The target was a glutamine amidotransferase domain-containing protein from Pseudomonadota, and the sequence used may cover only one domain of it.

The target sequence was: MSRNPVKEIGWGKVSVAESAEAQRWFGHAAPAFRSFHWHGETFSIPPGAQRLLWSAHCGNQAFSLGNSLGMQCHIEMTPEMIASWCESGAREIVRSADSPGVQHGVEITADLDARLRGLHAVADGVYARWIENLRR

The binder was a minibinder of 94 residues, and the design from which all the work began was: MDFDLITFLMLSGDKLYFEIYVFNEKGKPFARFRIEFDFKNNKMKAEFEFDDKFYEEFKNESESSAKRLRKIIAEEINFYKDLFKPLLKKKEKQ

Modelled complex:
């Protein structure tokens, strides 16, 4: 885990890589979708892994290695989780207000139902792929 | 003193890992919590790792911040348990 040059908090575009592996996990959301972010650090892509998602502020938003998928952006968010994270992270948002990747609570909750519906459609596709692997 | 959290979700074979990394305001990591959901065996386990020296400094400087961190971690664990319960039930019905 290493520090990301730009802290990301809130909604942001992630791009889906064009590789066959990226299309297998995220092709239903290609070429890009809006995801939820909350991080000031990033991970290194493990040896042998493929990058699947990236964003303007962070080059490593998701990777796969074998049957493993790792994600830094959050496709799993619920309205309750977002409210909880905005409350618990309020000091972090204020402290980080100079980052171009940081949104305030009003921005984060704007049009939340529509944003989450879009995100959940992406998540449902990813979980369906994963569940197919579980049955094996 | 305050802290920042980063959460990482990994789907790996029959397992799901939920990890929380805790950083001080200067970006130094001092704790990691990891929850593993094992869908093949219908088990869950939790583990935590502390940088003992740095964590003691954090706790000694602000007991209220340490208490707040524990409450946030517990709440996050519960969110992820609730989120993935349907997958456990679906696997069990096979």
């Amino acid at each position: 885990m290493s520090r990301n040059p730009v802290k990301e908090i809130g909604w942001g575009k992630v791009s889906v890589a064009e590789s066959a592996e990226a299309q297998r996990w995220f092709g239903h959301a290609a070429p890009a979708f809006r995801s939820f972010h909350w991080h000031g650090e990033t991970f290194s892509i493990p040896p042998g892994a493929q990058r699947l998602l990236w964003s303007a502020h962070c080059g490593n938003q998701a990777f796969s290695l074998g049957n493993s998928l790792g994600m830094q952006c959050h496709i799993e968010m619920t309205p309750e989780m977002i409210a909880s994270w905005c409350e618990s992270g309020a000091r972090e948002i204020v402290r980080s207000a100079d980052s171009p990747g940081v949104q305030h609570g009003v921005e984060i909750t704007a049009d939340l139902d529509a944003r989450l519906r879009g995100l959940h459609a992406v998540a449902d596709g990813v979980y369906a792929r994963w569940i197919e692997n579980l049955r094996r | 003193m305050d802290f920042d959290l980063i959460t990482f979700l990994m789907l790996s074979g029959d397992k799901l890992y939920f990890e929380i990394y805790v950083f001080n305001e200067k970006g130094k990591p001092f704790a990691r919590f990891r929850i593993e959901f094992d869908f093949k065996n219908n088990k869950m386990k939790a583990e935590f790792e502390f940088d003992d020296k740095f964590y003691e400094e954090f706790k000694n400087e602000s007991e209220s911040s340490a208490k707040r961190l524990r409450k946030i971690i517990a709440e996050e664990i519960n969110f992820y348990k609730d989120l993935f319960k349907p997958l456990l039930k679906k696997k069990e019905k096979q």

In the starting model, the binder met the target with its first strand and its second helix. Strand 1 ran alongside the target strand containing S68 to M71, with the backbones of L9 and L11 hydrogen-bonded to those of M71 and L69. Near the start of the binder, D2 and D4 formed salt bridges with the target's R91, R95 and K7. Helix 2 lay against the target's helical surface around E76, W85 and S88, and its far end reached Y127, W130 and I131. The structures and binding outcomes described here all came from a prediction model; none was measured.

The first variant carried D2L/Y21W/F39Y/I72M and was predicted to destabilize the complex, so the parent sequence, meaning the best design so far, stayed as it was. D2, in the loop before strand 1, had formed salt bridges with the target's R91 and R95, whereas L2 made no steady contact. W21 still touched M1, and Y39 kept W130 while adding L134. On helix 2, M72 lost the contact with S88. Leucine cannot pair with arginine, which probably contributed, although the four changes were not separated.

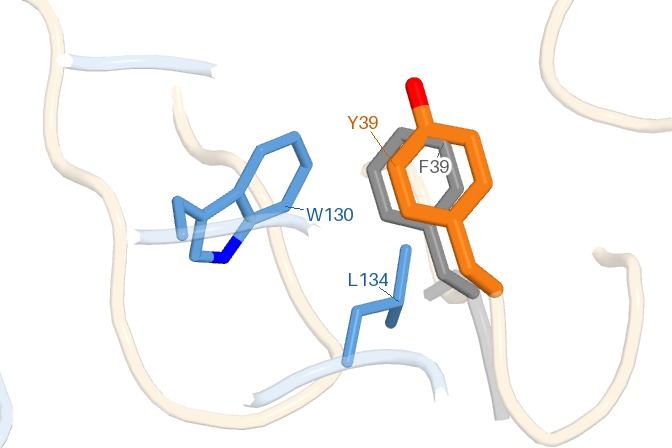
F39Y in close-up, with the old side chain in gray, the new one in orange and the target's W130 and L134 in blue. The close-ups each come from a single predicted structure, whose polar contacts are dashed; only those that persist from model to model count as bonds in the text.

Next came M10K/F23L/L83S/F84R, which the calculation strongly disfavored. In the parent sequence, M10 on strand 1 had rested against the target's F63 and G70, F23 against M1 and E41, L83 against E76, and F84 against Y127. The variant's binding pose was too uncertain for its new contacts to be read. One likely factor is that M10K and F84R placed positive charges where nonpolar side chains had met aromatic ones. The parent sequence was kept.

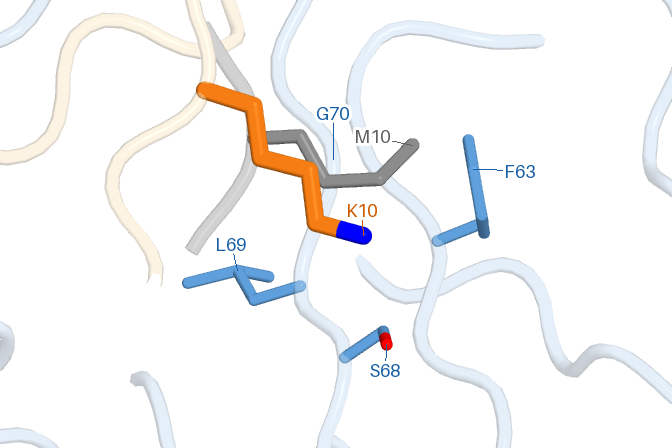
M10K laid onto the earlier design's pose, near the target's F63, S68, L69 and G70.

The variant F8Q/L9Y/F39M/L87W was also predicted to destabilize the complex, again by a large margin, and was dropped. F8 had covered a broad patch of the target, touching F43, F63, G70, M71 and Q72, while the neighboring L9 paired through its backbone with M71. F39 had met W130, and L87 had met W130 and I131. No reliable pose was obtained. Tyrosine and tryptophan are much bulkier than the leucines they replaced, so crowding is possible, but the loss cannot be assigned to any one change.

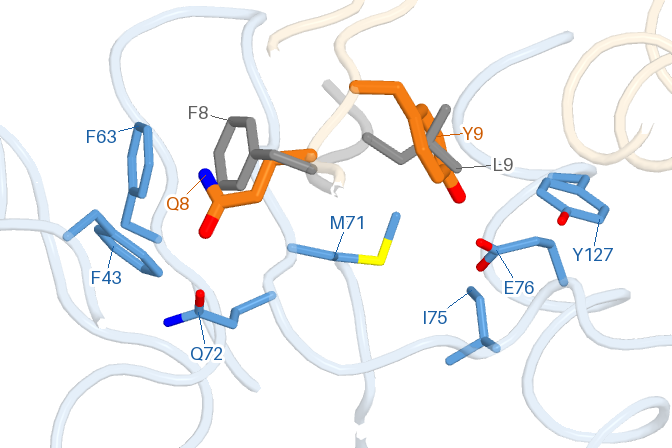
F8Q and L9Y laid onto the earlier design's pose, with the target's F43, F63, M71, Q72, I75, E76 and Y127.

With L11F/D14L/R68N, the outcome was again disfavored, and the parent sequence did not change. L11, on strand 1, had combined its backbone pairing to L69 with side-chain contacts to L69, M71 and W130. D14, in the following loop, had touched L134, and R68, on helix 2, had used its side chain to hydrogen-bond the backbone of S88. The model was not confident about where the new residues went. Phenylalanine is bulkier than leucine and may have fitted less well at position 11, but the other two changes could have mattered as much.

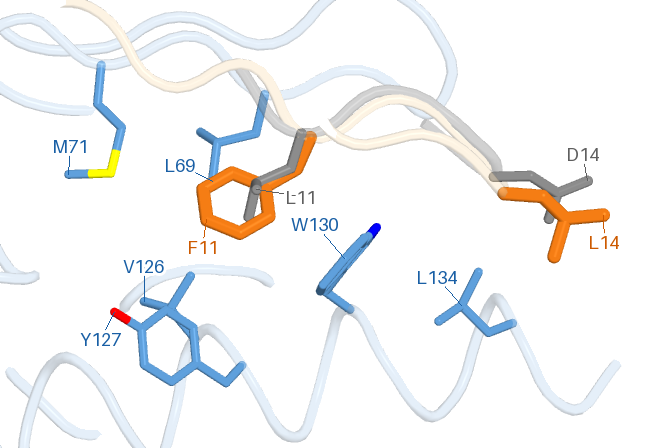
L11F and D14L in close-up, beside the target's L69, M71, V126, Y127, W130 and L134.

The calculation disfavored M10T/S12P/L16A/E75K as well, and the parent sequence was retained. M10 had supplied nonpolar contact to F63 and G70, S12 a hydrogen bond to S68, L16 contact with W130, and E75, on helix 2, a hydrogen bond to S84. The new pose could not be trusted in detail. Threonine and alanine are both smaller than the residues they replaced, so thinner nonpolar contact is a plausible cause, though not an isolated one.

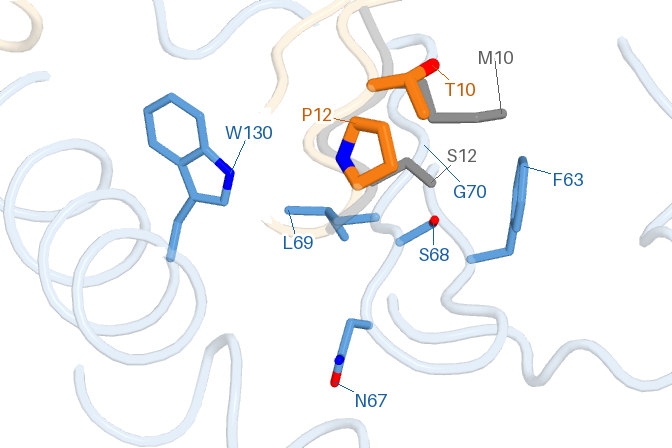
S12P and M10T in close-up, with the target's F63, N67, S68, L69, G70 and W130.

F8M/E76I/Y80N left the predicted stability essentially unchanged, and without a gain it was not carried forward. M8 touched the same five target residues as F8 had. On helix 2, E76 had hydrogen-bonded W85 and lain against it, but I76 made no steady contact; N80 kept only a slight touch on E76, where Y80 had also made a hydrogen bond. D4 exchanged its salt bridge with R95 for one with R3. Methionine is flexible and nonpolar, which may be why it could stand in for phenylalanine here.

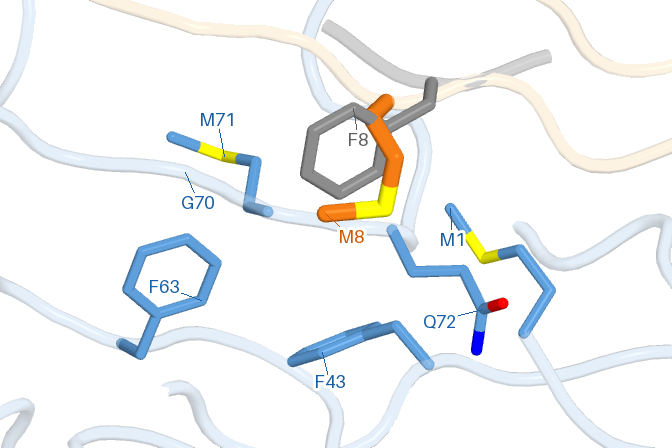
F8M in close-up, with the target's M1, F43, F63, G70, M71 and Q72.

The variant I6D/F8R/E76R was predicted to stabilize the complex by a large margin and became the new parent sequence. I6, on strand 1, had touched H39 and E41. D6 kept H39 and hydrogen-bonded the backbones of G40 and E41, despite lying near the like-charged E92. R8 gave up most of the contacts made by F8 but kept F43 and gained a hydrogen bond to Q72. R76 remained against W85 and hydrogen-bonded S88. New polar contacts may explain the gain, but the three changes were adopted together and their shares are unknown.

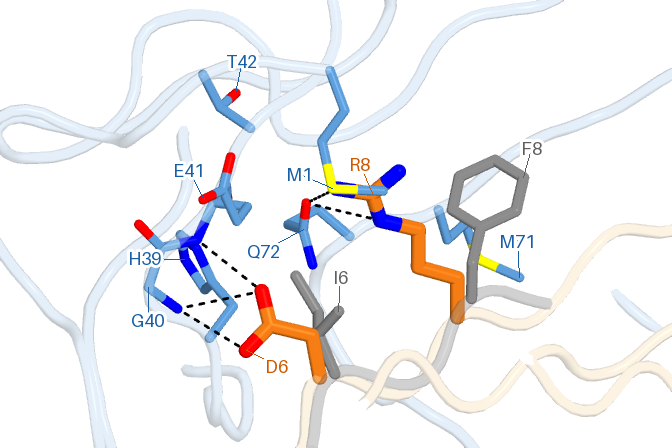
F8R and I6D in close-up, with the target's M1, H39, G40, E41, T42, M71 and Q72.

Against this new parent sequence, M10L/D14E/L87M made no appreciable difference to the predicted binding and was set aside. L10 touched L69 instead of F63 and G70. E14 made firmer contact with L134 than D14 had, and M87, near the end of helix 2, moved from I131 to Y127. All three changes kept the general character of the side chain, nonpolar for nonpolar and acid for acid, which fits the neutral result.

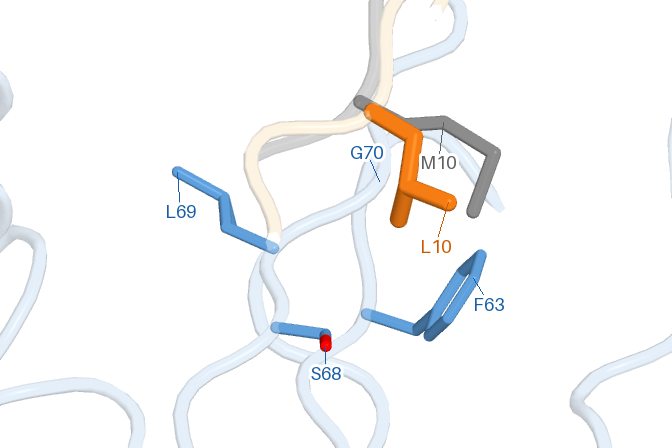
M10L in close-up, beside the target's F63, S68, L69 and G70.

D4N/L5K/R76F/Y80M was strongly disfavored by the calculation, and the parent sequence stood. D4 had formed salt bridges with K7 and R95, L5 had only grazed W38 and E92, R76 had met W85 and S88, and Y80 had hydrogen-bonded E76. The variant had no dependable pose. Asparagine carries no charge and so could not replace the salt bridges of D4, a probable part of the loss among four simultaneous changes.

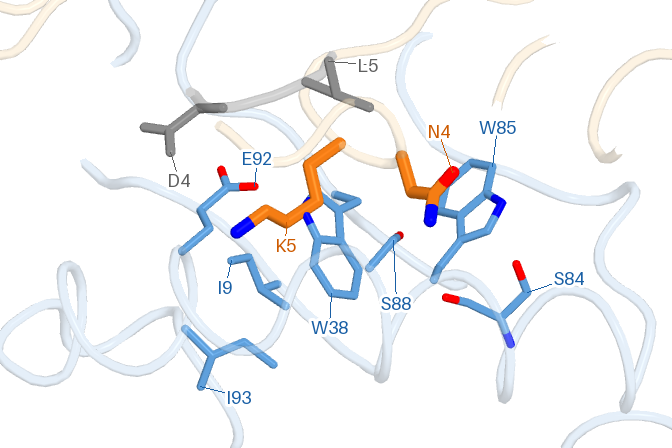
D4N and L5K laid onto the earlier design's pose, with the target's I9, W38, S84, W85, S88, E92 and I93.

A large predicted destabilization followed from L11F/R68A/R76M, which was rejected. This time the pose could be read. F11 preserved the backbone pairing with L69 and touched L69, Y127 and W130, so its own contacts had not shrunk. On helix 2, however, A68 lost the hydrogen bond to the backbone of S88, and M76 kept W85 but not the hydrogen bond to S88. Two positive charges disappeared at once, which may have contributed, but the variant did not separate this from the bulkier side chain at position 11.

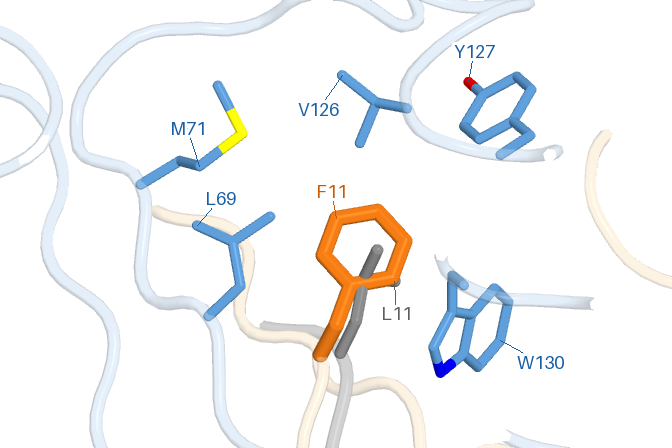
L11F in close-up, with the target's L69, M71, V126, Y127 and W130.

For L5I/T7S/L83H, the prediction was no better and no worse than for the parent sequence, which was kept. I5 grazed W38 and E92 just as L5 had. At position 7 on strand 1, the backbone of S7 bonded to both Q72 and H74 and the residue gained a further hydrogen bond to H74, but the packing of T7 against H74 and W85 disappeared. H83 added a hydrogen bond to the backbone of E76. Serine lacks threonine's methyl group, so polar gains may have offset a small nonpolar loss.

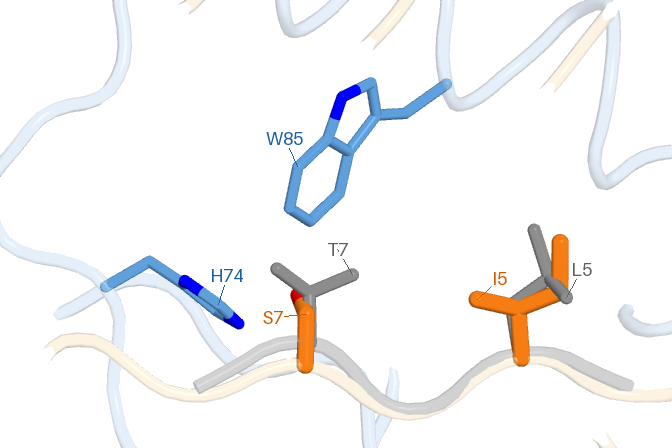
T7S and L5I in close-up, beside the target's H74 and W85.

R8F/D14P/L16A/L83H was predicted to destabilize the complex and was not adopted. F8 regained contact with F43, F63, G70, M71 and Q72 but lost the hydrogen bond that R8 had made to Q72. P14 packed against L134, A16 still met W130, and H83 no longer touched E76. More contact at position 8 therefore did not bring a better prediction. Alanine's smaller surface against W130 may also have counted, and the variant cannot separate these effects.

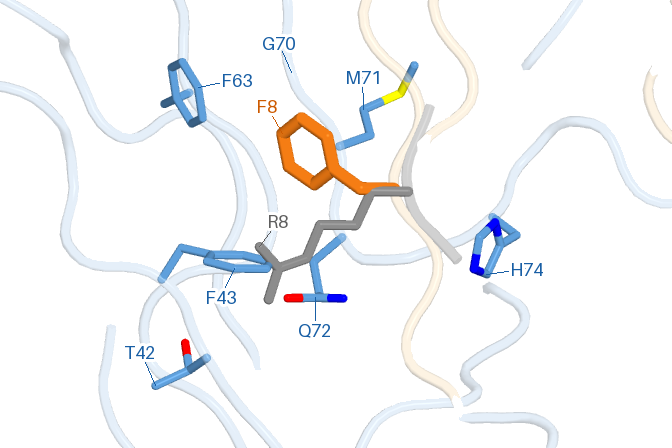
R8F in close-up, with the target's T42, F43, F63, G70, M71, Q72 and H74.

The variant M10F/F23Y/F79Q/L88A was favored by the calculation and became the parent sequence. F10 held the same target residues as M10, F63 and G70. Y23, on strand 2, kept E41 but let go of M1. On helix 2, Q79 gave up the packing of F79 on E80 and S84 and formed hydrogen bonds to S84 and W85, while still touching M81. A88, like L88, made no steady contact. Glutamine's polarity suits those new bonds, and phenylalanine adds an aromatic ring near F63, but no single change can claim the improvement.

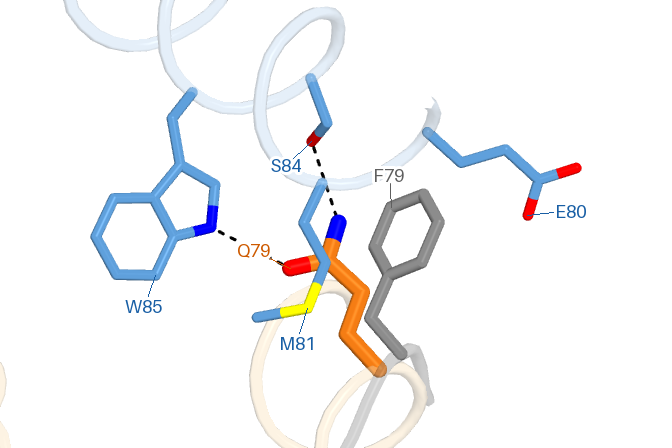
F79Q in close-up, with the target's E80, M81, S84 and W85.

T7S/F18Y/F39I was predicted to destabilize the complex, and the parent sequence remained in place. The backbone hydrogen bond of residue 7 moved from H74 to Q72, and S7 bonded to H74 but lost the packing on H74 and W85. Y18 barely reached W85, while I39 gained contact with W130 and L134. Farther along helix 2, K91 lost its contacts with W130. T7S had been part of a neutral variant before, and the contacts do not settle the cause here.

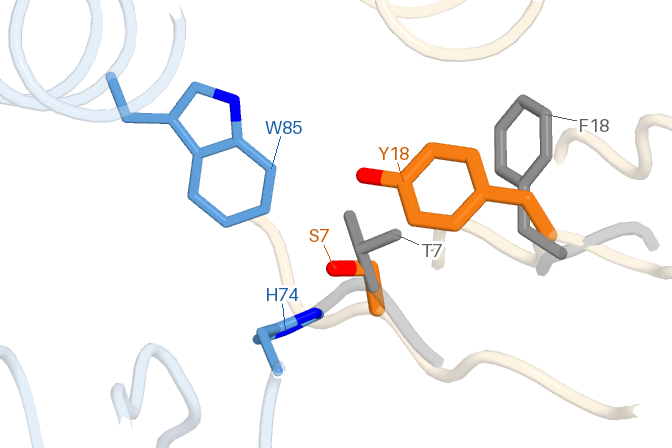
T7S in a close-up of the T7S/F18Y/F39I variant, beside the target's H74 and W85.

The calculation also disfavored T7S/Y23F/E75K, which was discarded. S7 again replaced packing on H74 and W85 with hydrogen bonding to Q72 and H74. F23 recovered the contact with M1 and kept E41, and K75 grazed S84 much as E75 had. Elsewhere, R8 lost its hydrogen bond to Q72 and K91 lost the one to the backbone of W130. Those polar losses may account for the result, though the contacts do not show which change caused them.

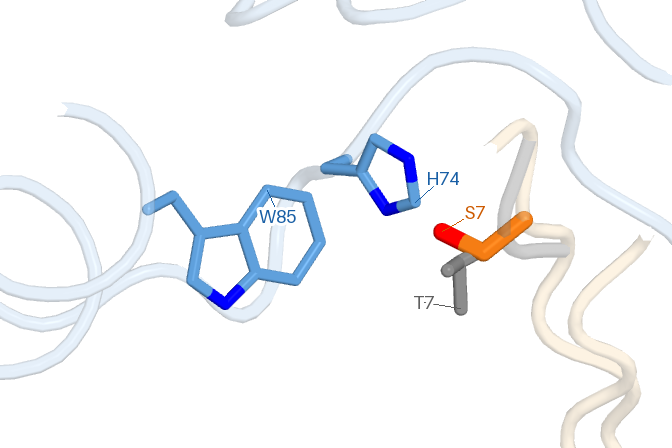
T7S in close-up in the T7S/Y23F/E75K variant, with the target's H74 and W85.

With D6S/R76M/L87W, the complex was predicted to be much less stable, and the parent sequence was retained. S6 still met H39 but lost the hydrogen bond that D6 had made to the backbone of G40. M76 stayed against W85. W87 exchanged Y127 for W130, I131 and L134, so a larger contact there did not rescue the variant. Serine is shorter than aspartate and uncharged, which may explain the lost bond, but the size of the drop belongs to the combination.

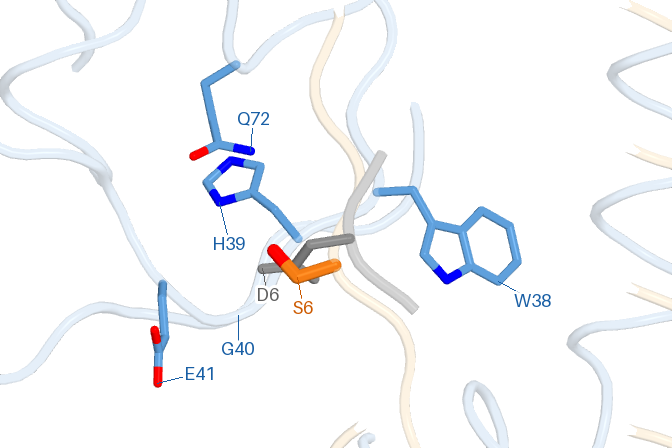
D6S in close-up, with the target's W38, H39, G40, E41 and Q72.

D6Y/R8I/D14M was likewise disfavored by the calculation, and it was not carried forward. Y6 touched M1, H39, E41, T42 and Q72 and hydrogen-bonded Q72, but the bond to the backbone of G40 was gone. I8 only brushed F43 and M71. M14 packed against L134, and D2 lost its contact with R91. Isoleucine's side chain is purely nonpolar and could not replace the hydrogen bond of R8 to Q72, which may be part of the reason.

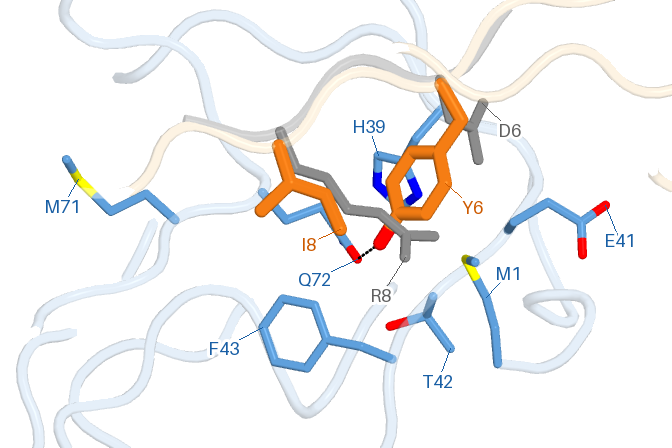
D6Y and R8I in close-up, with the target's M1, H39, E41, T42, F43, M71 and Q72.

The variant T7S/R8S/S12A/K91A was predicted to destabilize the complex, leaving the parent sequence in place. S7 once more gave up its packing on H74 and W85. S8 merely grazed F43, M71, Q72 and H74, and A12 lost the hydrogen bond to S68. At the end of helix 2, K91 had bonded to N133 and to the backbone of W130, but A91 only brushed I131 and L134. The new side chains at 8, 12 and 91 were too short or too nonpolar to restore the lost polar contacts, a reasonable explanation for the combined result.

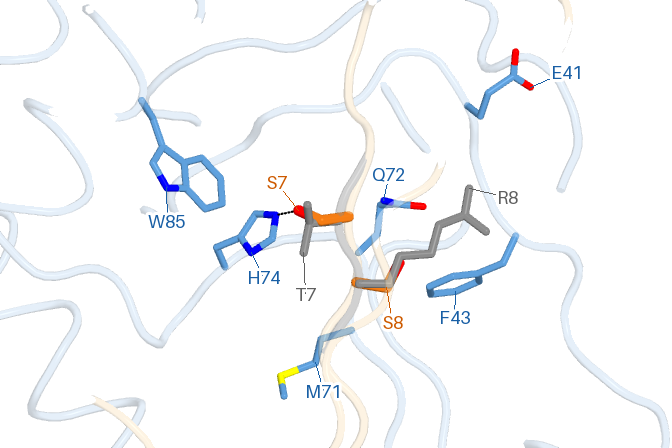
T7S and R8S in close-up, with the target's E41, F43, M71, Q72, H74 and W85.

The best design was therefore the parent sequence that carried I6D/F8R/E76R and M10F/F23Y/F79Q/L88A, predicted to bind far better than the starting design: MDFDLDTRLFLSGDKLYFEIYVYNEKGKPFARFRIEFDFKNNKMKAEFEFDDKFYEEFKNESESSAKRLRKIIAERINQYKDLFKPLAKKKEKQ

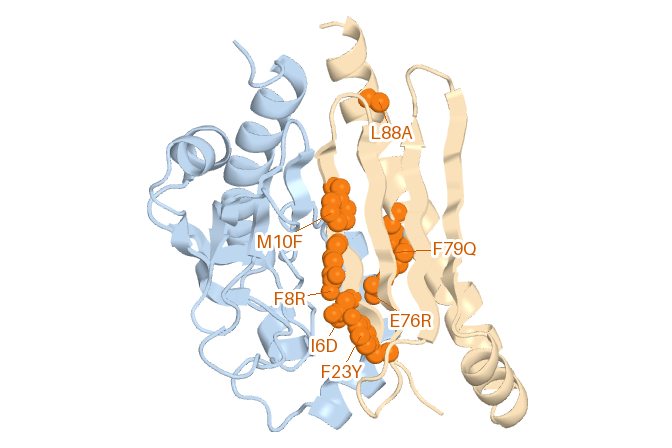
The whole final complex, with the target in pale blue, the binder in pale orange and the side chains that differ from the start shown as orange spheres.

Taken together, the predictions favored a binder whose first strand pairs with the target strand at L69 and M71, with charged residues toward its start and nonpolar ones farther along. Acids suited positions 2 and 4, facing R91, R95 and K7, and aspartate suited position 6, beside the backbone of G40. Arginine at position 8, near F43 and Q72, was favored in combination, and returning to phenylalanine or moving to isoleucine or serine accompanied losses. Position 10 called for a sizeable nonpolar side chain against F63 and G70: phenylalanine was part of an improvement, leucine was neutral in company, and lysine and threonine appeared only in losing variants. Leucine at 11 and 16 and serine at 12 were never bettered.

On helix 2, arginine at 76, lying against W85, was the best-supported choice, since both phenylalanine and methionine there came with large losses. Glutamine at 79 offered hydrogen bonds to S84 and W85, and K91 anchored the far end near W130 and N133. The predictions advise against removing the acids near the arginines, placing lysine among the aromatic residues, or judging a change by the amount of contact alone, because several variants gained contact and still fared worse. Most of these lessons rest on changes made together, so the contribution of each position remains provisional.